# Designing a nanobody against a bacterial DUF4440 domain-containing protein

Target sequence: MTPATIPQGFRDTNRIFEEEVVGKGDFAALARVYTNDATILPPGAGMITGLAPIQEFWKQAAVALGVKSLLLHSLSVEVLGDTAYEIGRAEIVTAGDPMNVKYVVVWKHDGASWKWHVDIWNAAS

Starting nanobody, numbered sequentially along the chain: QVQLQESGGGLVQAGGSLRLTCALSERTDRILLLGWFRQPPGKEREFVASLIVPFGYPHYTDSVKGRFTISRDNAENTLYLQMNSLKTEDTAVYYCAARELSLSPSAEPKIYWGQGTQVTVSS

Backbone model:
Amino acid sequence: MTPATIPQGFRDTNRIFEEEVVGKGDFAALARVYTNDATILPPGAGMITGLAPIQEFWKQAAVALGVKSLLLHSLSVEVLGDTAYEIGRAEIVTAGDPMNVKYVVVWKHDGASWKWHVDIWNAAS
Amino acid sequence: QVQLQESGGGLVQAGGSLRLTCALSERTDRILLLGWFRQPPGKEREFVASLIVPFGYPHYTDSVKGRFTISRDNAENTLYLQMNSLKTEDTAVYYCAARELSLSPSAEPKIYWGQGTQVTVSS
């Protein structure tokens, strides 16, 4: 798989998640990452829909993981008008052993920015 | 409300293996942590292993790393602890536990405990 050219709008949104949400613990910033009606699909757990429940999920997950930092790596991106999908992986530094996940994010453009609309991940191996 | 029931304990020779099972009373999509704890004779309950459910991320206390494996069968709503290379120091009552994922800022997350299963490792 060759590296994709990532539109700057995707990088802007991913940087908010990496730096503000994870790096600063500012979970209110998830409003600039996810659409209001987004869905996340954590492995082994039920789907979570809506910005407010997704914010609560990440607050608790960050504590449970002891997350220190997270780096997103886009592997491929397909843009189809105001919708896109991204396949990527994340490197996560925790209080314990580091972990890696692979993910798919469905993106939507809301007229102002690109945001995560559907987000699914599981362990890299 | 989730109920937990352990099974699979028993008497085993040092070097042997046991597999503990924890049945959850209902499938729930609101569990953040699943875990195993143990209480050795005359000691306080201590952490053994956990699984951070939404990431499939296991964690182990140092004394069991490489010998114990935590796993989950989501379809059967069951948590496992595979215990290999057992030592007499592993003798304890083993408890499974679940910590709730709260999706409301006003709700306190709940922790549910099983009743325990005895593991006795003889020399």

All structures and binding effects here are computed estimates, and none has been tested by experiment.

## Step 1. P54A and Y57S

Carrying P54A and Y57S in CDR2, the binder is predicted to bind worse than the template (the best design so far, here the starting one). A54 still touches target F57 and hydrogen-bonds to W121 through its backbone, and S57 still meets M99. The losses lie elsewhere: binder F55 leaves target F57 and A61 while gaining I92, and binder L103 leaves I48. This shifted packing may explain the decline.

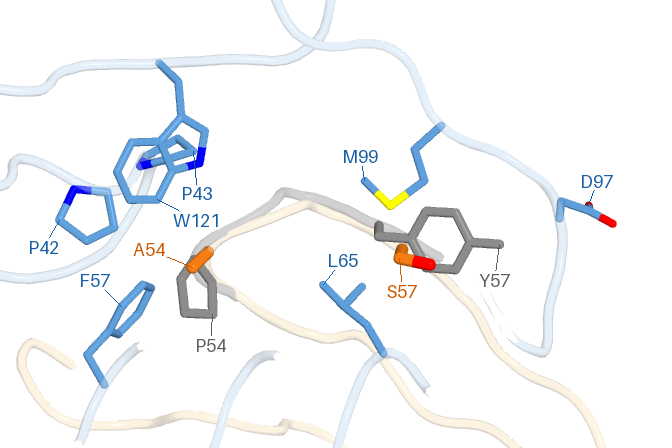
P54A and Y57S near target F57, M99 and W121, with old side chains gray, new ones orange and target residues blue. Here and below, any dashes link polar atoms that lie close in one sampled model; the text counts only contacts that most of the models share.

## Step 2. D29P

With D29P in CDR1, the target is expected to be engaged far worse than by the template. Proline keeps the aspartate's contact with target G46 and even adds a backbone hydrogen bond, so the contacts do not explain the drop. Its ring may constrain the loop unfavorably.

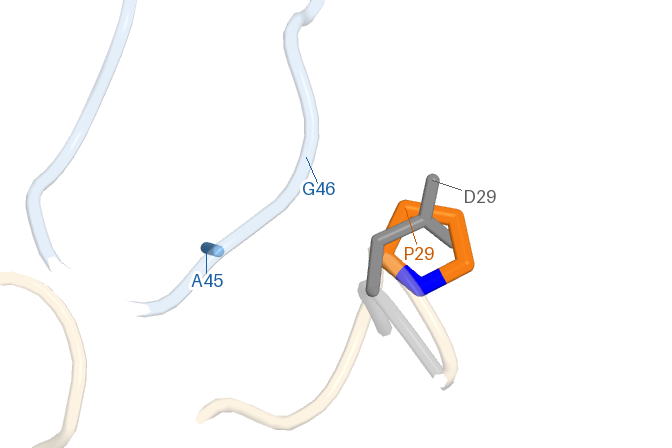
D29P beside target A45 and G46.

## Step 3. I52L and P105L

Provided I52L and P105L are present, the binder's modeled hold loosens. In CDR2, L52 meets target A64 and L65 as isoleucine did, while in CDR3, L105 only grazes target E56, where proline rested. Binder Y57 and R99 gain hydrogen bonds to T94 and Q60, but binder L32 loses A64, and F55 loses target F57 and A61. The new polar contacts apparently do not repay the lost packing.

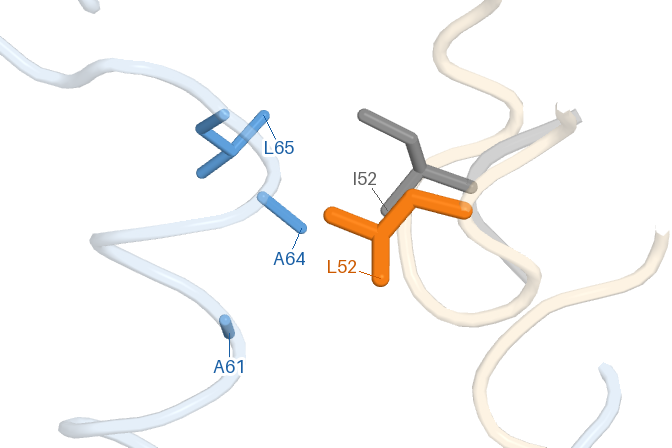
I52L beside target A61, A64 and L65.

## Step 4. L103V

Carrying L103V in CDR3, the binder is predicted to be greatly impaired. Leucine lies against target I48 and F57, whereas valine finds no lasting partner, and binder L32 also slips off A64. Valine is hydrophobic too, but is probably too short to reach this patch.

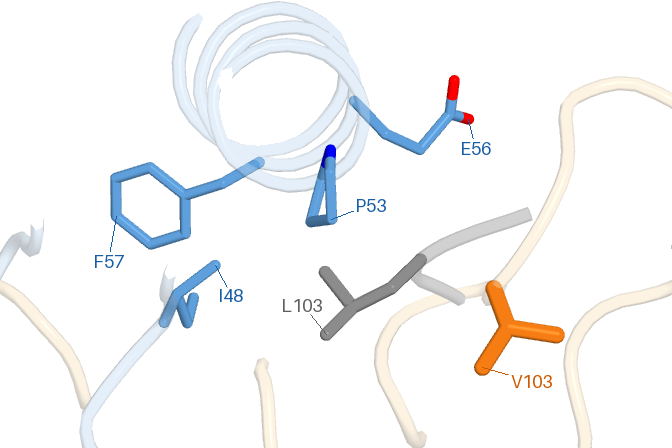
L103V with target I48, P53, E56 and F57.

## Step 5. L32R and S104E

With L32R and S104E in place, predicted engagement is far worse, and the complex cannot be modeled reliably. In the template, L32 in CDR1 covers target Q60 and A64, and S104 in CDR3 brushes target E56. Arginine could disrupt that packing, or glutamate could repel E56, but the pair leaves the cause open.

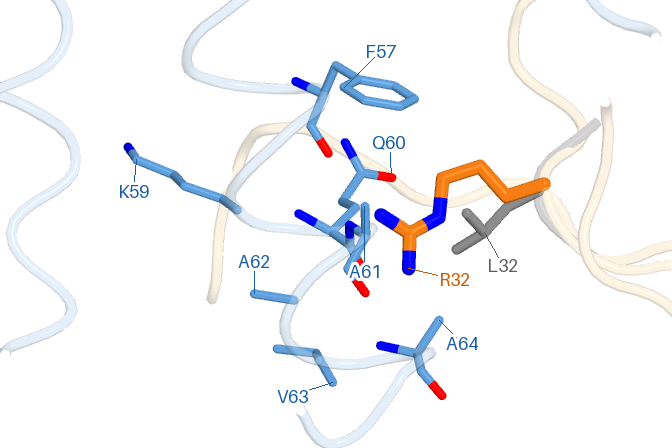
L32R, overlaid on the template's pose, near target Q60, A61 and A64.

## Step 6. R30Y and G56E

Provided R30Y and G56E are present, the hold is predicted to tighten, and this design becomes the template. Neither residue at CDR1 position 30 makes a persistent contact in these models. In CDR2, glycine had no steady partner, but binder E56 rests on target P43 and hydrogen-bonds to the backbone of A123. That added reach may help, although neither substitution is tested alone.

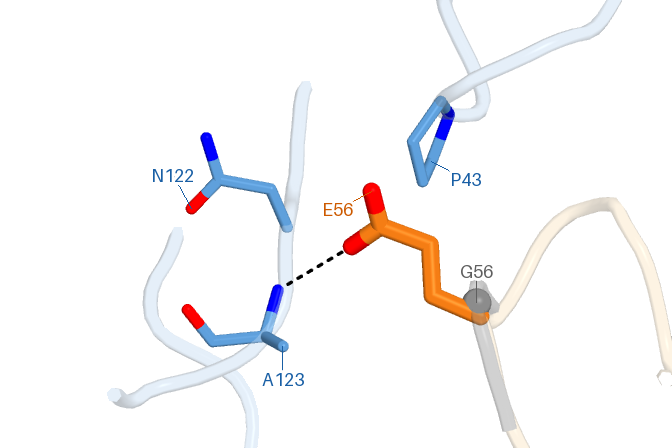
G56E beside target P43, N122 and A123.

## Step 7. F55W and Y57I

Carrying F55W and Y57I, the binder is expected to bind far worse, and its placement is uncertain. The template's F55 fills a hydrophobic pocket formed by target F57, W58, A61, L65, M99 and W121. Its Y57 now lies on L65 and M99 and hydrogen-bonds to T94 and the D97 backbone. Tryptophan may crowd the pocket, and isoleucine lacks tyrosine's hydroxyl.

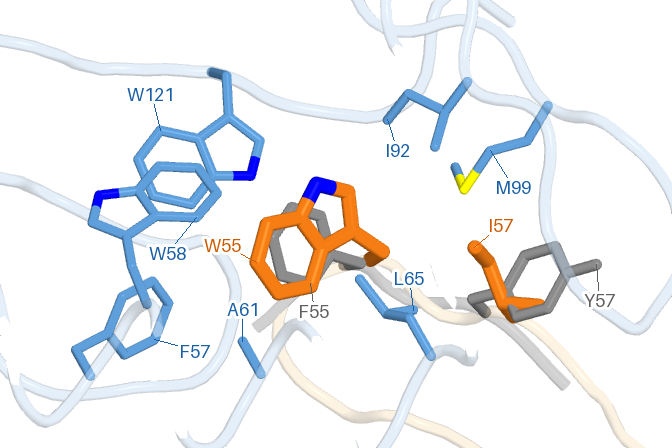
F55W and Y57I among target F57, W58, L65, M99 and W121.

## Step 8. L32T and Y57R

With L32T and Y57R in place, modeled engagement is far worse, with no dependable binding arrangement. Threonine offers less nonpolar surface than leucine to target Q60 and A64. Arginine can donate hydrogen bonds, but puts a flexible, charged chain where a ring lay on target L65 and M99. Either change could be responsible.

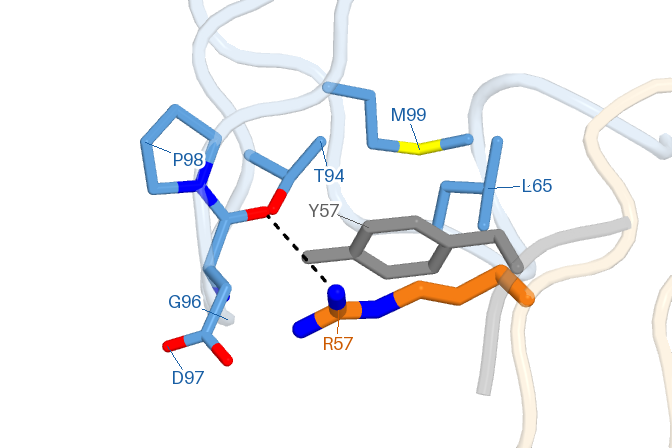
Y57R near target L65, T94, D97 and M99.

## Step 9. I52V

Provided I52V is present, the computed hold tightens, making this the new template. Valine touches target A64 and L65 just as isoleucine did, so the contacts give no clear reason. It keeps the branch near the backbone with one carbon fewer, which may let CDR2 settle more comfortably against the helix.

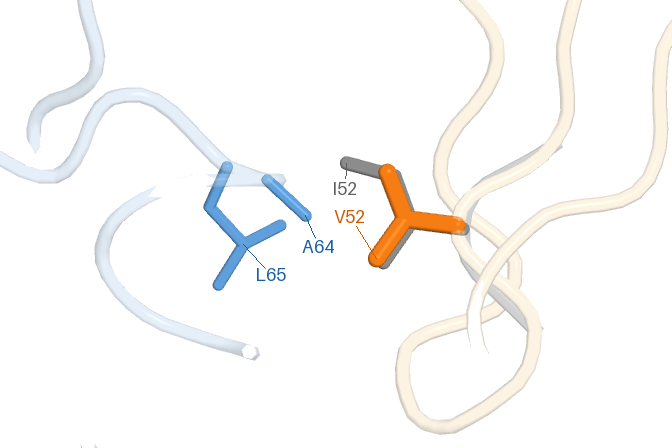
I52V beside target A64 and L65.

## Step 10. F55T

Carrying F55T, the binder is predicted to be severely impaired and has no trustworthy pose. This substitution alone removes the ring seated among target F57, W58, L65, M99 and W121. Small, polar threonine presumably leaves that hydrophobic pocket unfilled.

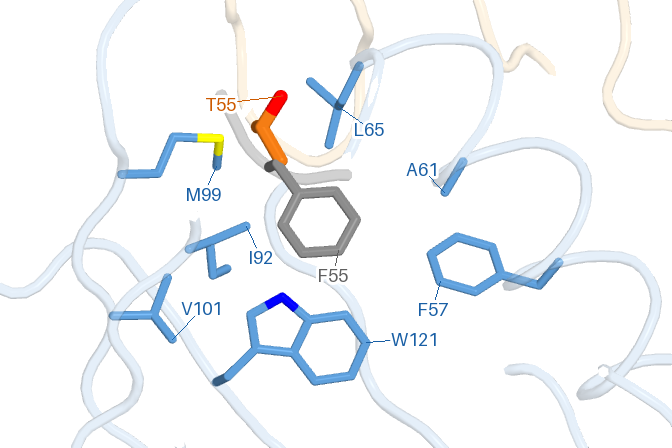
F55T among target F57, L65, M99 and W121.

## Step 11. L103K and P105V

With L103K and P105V in place, the target is predicted to be engaged worse. Lysine gives up leucine's contact with target I48 and only skims target E56, despite their opposite charges. V105 brushes target E56 and K59 where proline sat firmly on E56. Binder Y30, which in this template touches G46 and hydrogen-bonds to the M47 backbone, loses both contacts, and binder E56 leaves P43. Looser CDR3 packing may unsettle the other loops.

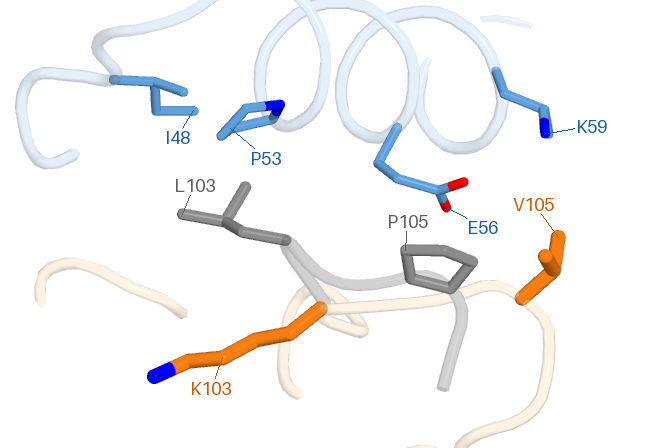
L103K and P105V near target I48, E56 and K59.

## Step 12. P54A and S102A

Provided P54A and S102A are present, the hold is expected to tighten, and both enter the template. A54 preserves proline's packing on target P42 and F57 and its backbone hydrogen bond to W121. In CDR3, A102 keeps serine's bond to Q60, which also uses the backbone. Binder L103 gains P53, while F55 loses A61 and binder E56 loses P43, an exchange that does not clearly explain the gain. P54A also appeared in step 1, so its partner substitution or the surrounding sequence evidently matters.

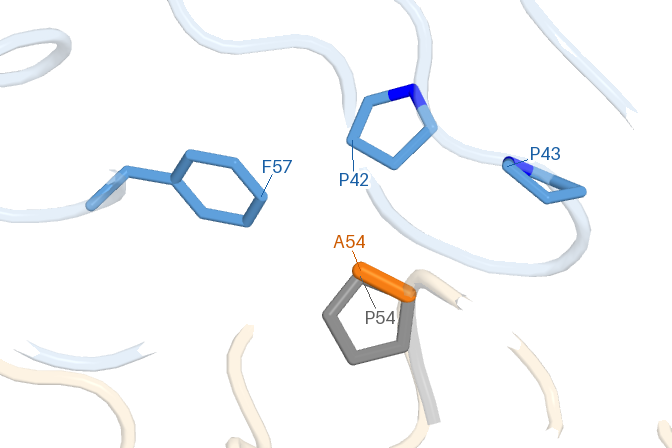
P54A beside target P42, P43 and F57.

## Step 13. Y30S and F55Y

Carrying Y30S and F55Y, the binder is predicted to be much impaired. Serine loses tyrosine's contacts with target G46 and M47. Y55 stays in the pocket but trades target F57 for I92 and V101. Binder A54 loses P42 and its bond to W121, and L103 loses I48. The added hydroxyl may displace CDR2, though Y30S could also contribute.

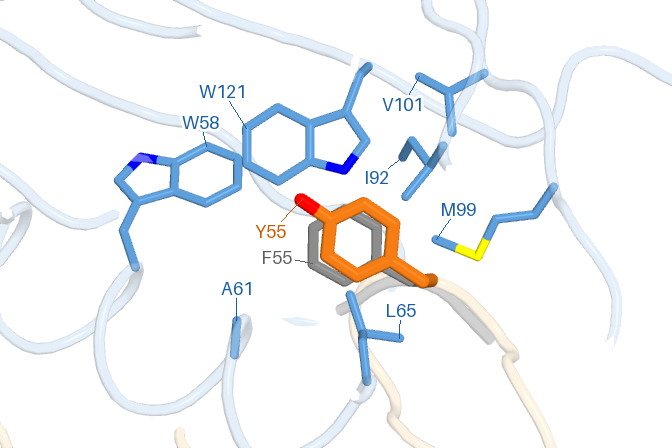
F55Y among target W58, L65, I92, V101 and W121.

## Step 14. F55V

With F55V in place, computed engagement is far worse, and no reliable pose emerges. Valine is nonpolar, but probably cannot span the space between target F57, W58, L65, M99 and W121 as phenylalanine does. Together with F55T, this suggests that the pocket needs bulk as well as hydrophobicity.

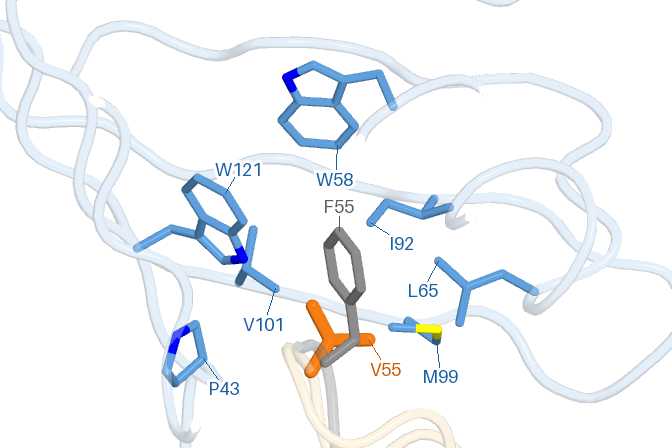
F55V near target W58, L65, M99 and W121.

## Step 15. D29S and Y57F

Provided D29S and Y57F are present, the predicted hold loosens. S29 retains the template's backbone hydrogen bond with target G46 but no longer packs there. Binder F57 still lies on L65, D97 and M99, yet loses T94 and the hydrogen bond to the D97 backbone. The missing hydroxyl is a plausible cost, though it is not isolated from D29S.

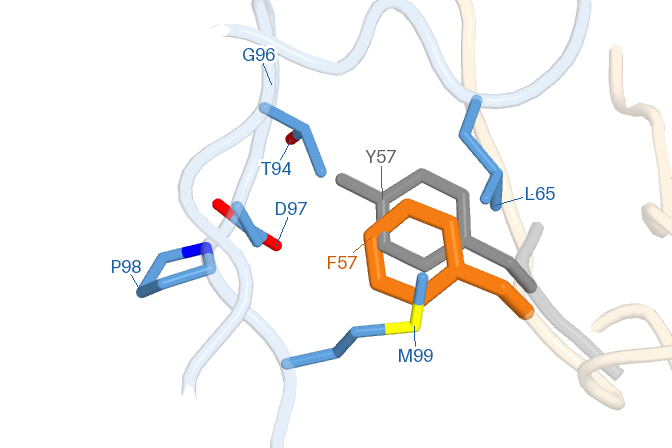
Y57F beside target L65, T94, D97 and M99.

## Step 16. D29S and L101F

Carrying D29S and L101F, the binder is expected to bind worse. Here S29 touches target G46 but loses the backbone hydrogen bond. In CDR3, F101 meets target F57 and Q60 as leucine did, so the ring adds no partners. Binder Y30 loses G46 and M47, and A54 loses P42, suggesting a looser grip on this target loop.

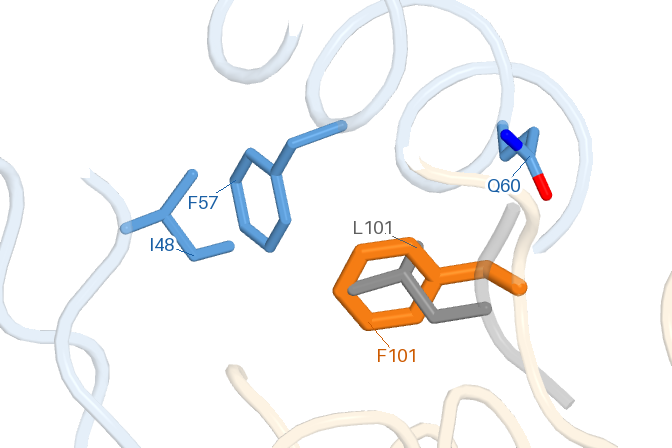
L101F near target I48, F57 and Q60.

## What the target wants from a binder

The best design comes from step 12 and carries R30Y, I52V, P54A, G56E and S102A. It is predicted to bind far better than the starting nanobody, with a confidently modeled interface.

Final sequence: QVQLQESGGGLVQAGGSLRLTCALSERTDYILLLGWFRQPPGKEREFVASLVVAFEYPHYTDSVKGRFTISRDNAENTLYLQMNSLKTEDTAVYYCAARELALSPSAEPKIYWGQGTQVTVSS

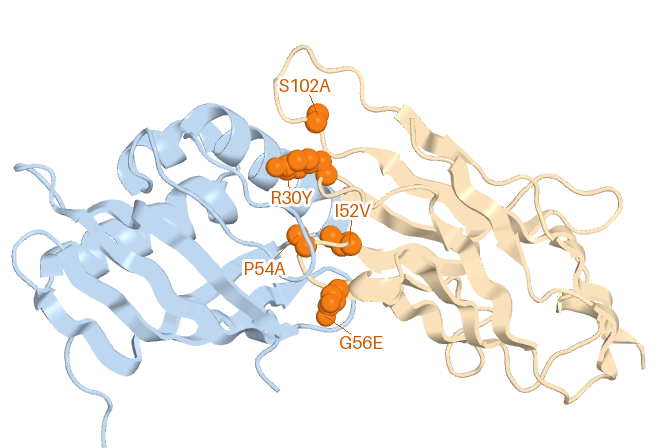
The final complex, with the target pale blue, the binder pale orange and side chains that differ from the start as orange spheres.

Above all, the predictions favor phenylalanine at binder position 55, in the pocket of target F57, W58, L65, M99 and W121. Beside it, they favor tyrosine at 57, whose ring covers L65 and M99 while its hydroxyl can reach T94 and D97, and compact valine at 52 against A64 and L65.

Around this core, the models favor binder leucines at 32, 101 and 103 along the target's helical face and I48, with proline at 105 against target E56. Binder D29, Y30 and framework R72 hold the target's G44 to M47 loop through backbone hydrogen bonds, and binder H59 bonds to the backbone of A64. Positions 54 and 102 bond through their own backbones and accept alanine.

The changes to avoid, according to the predictions, are a small side chain at binder position 55, a shorter one at 103 and proline at 29. Larger rings at 55, replacements for Y57 and polar or charged residues at 32 or 103 also look unfavorable, although that evidence comes only from paired substitutions.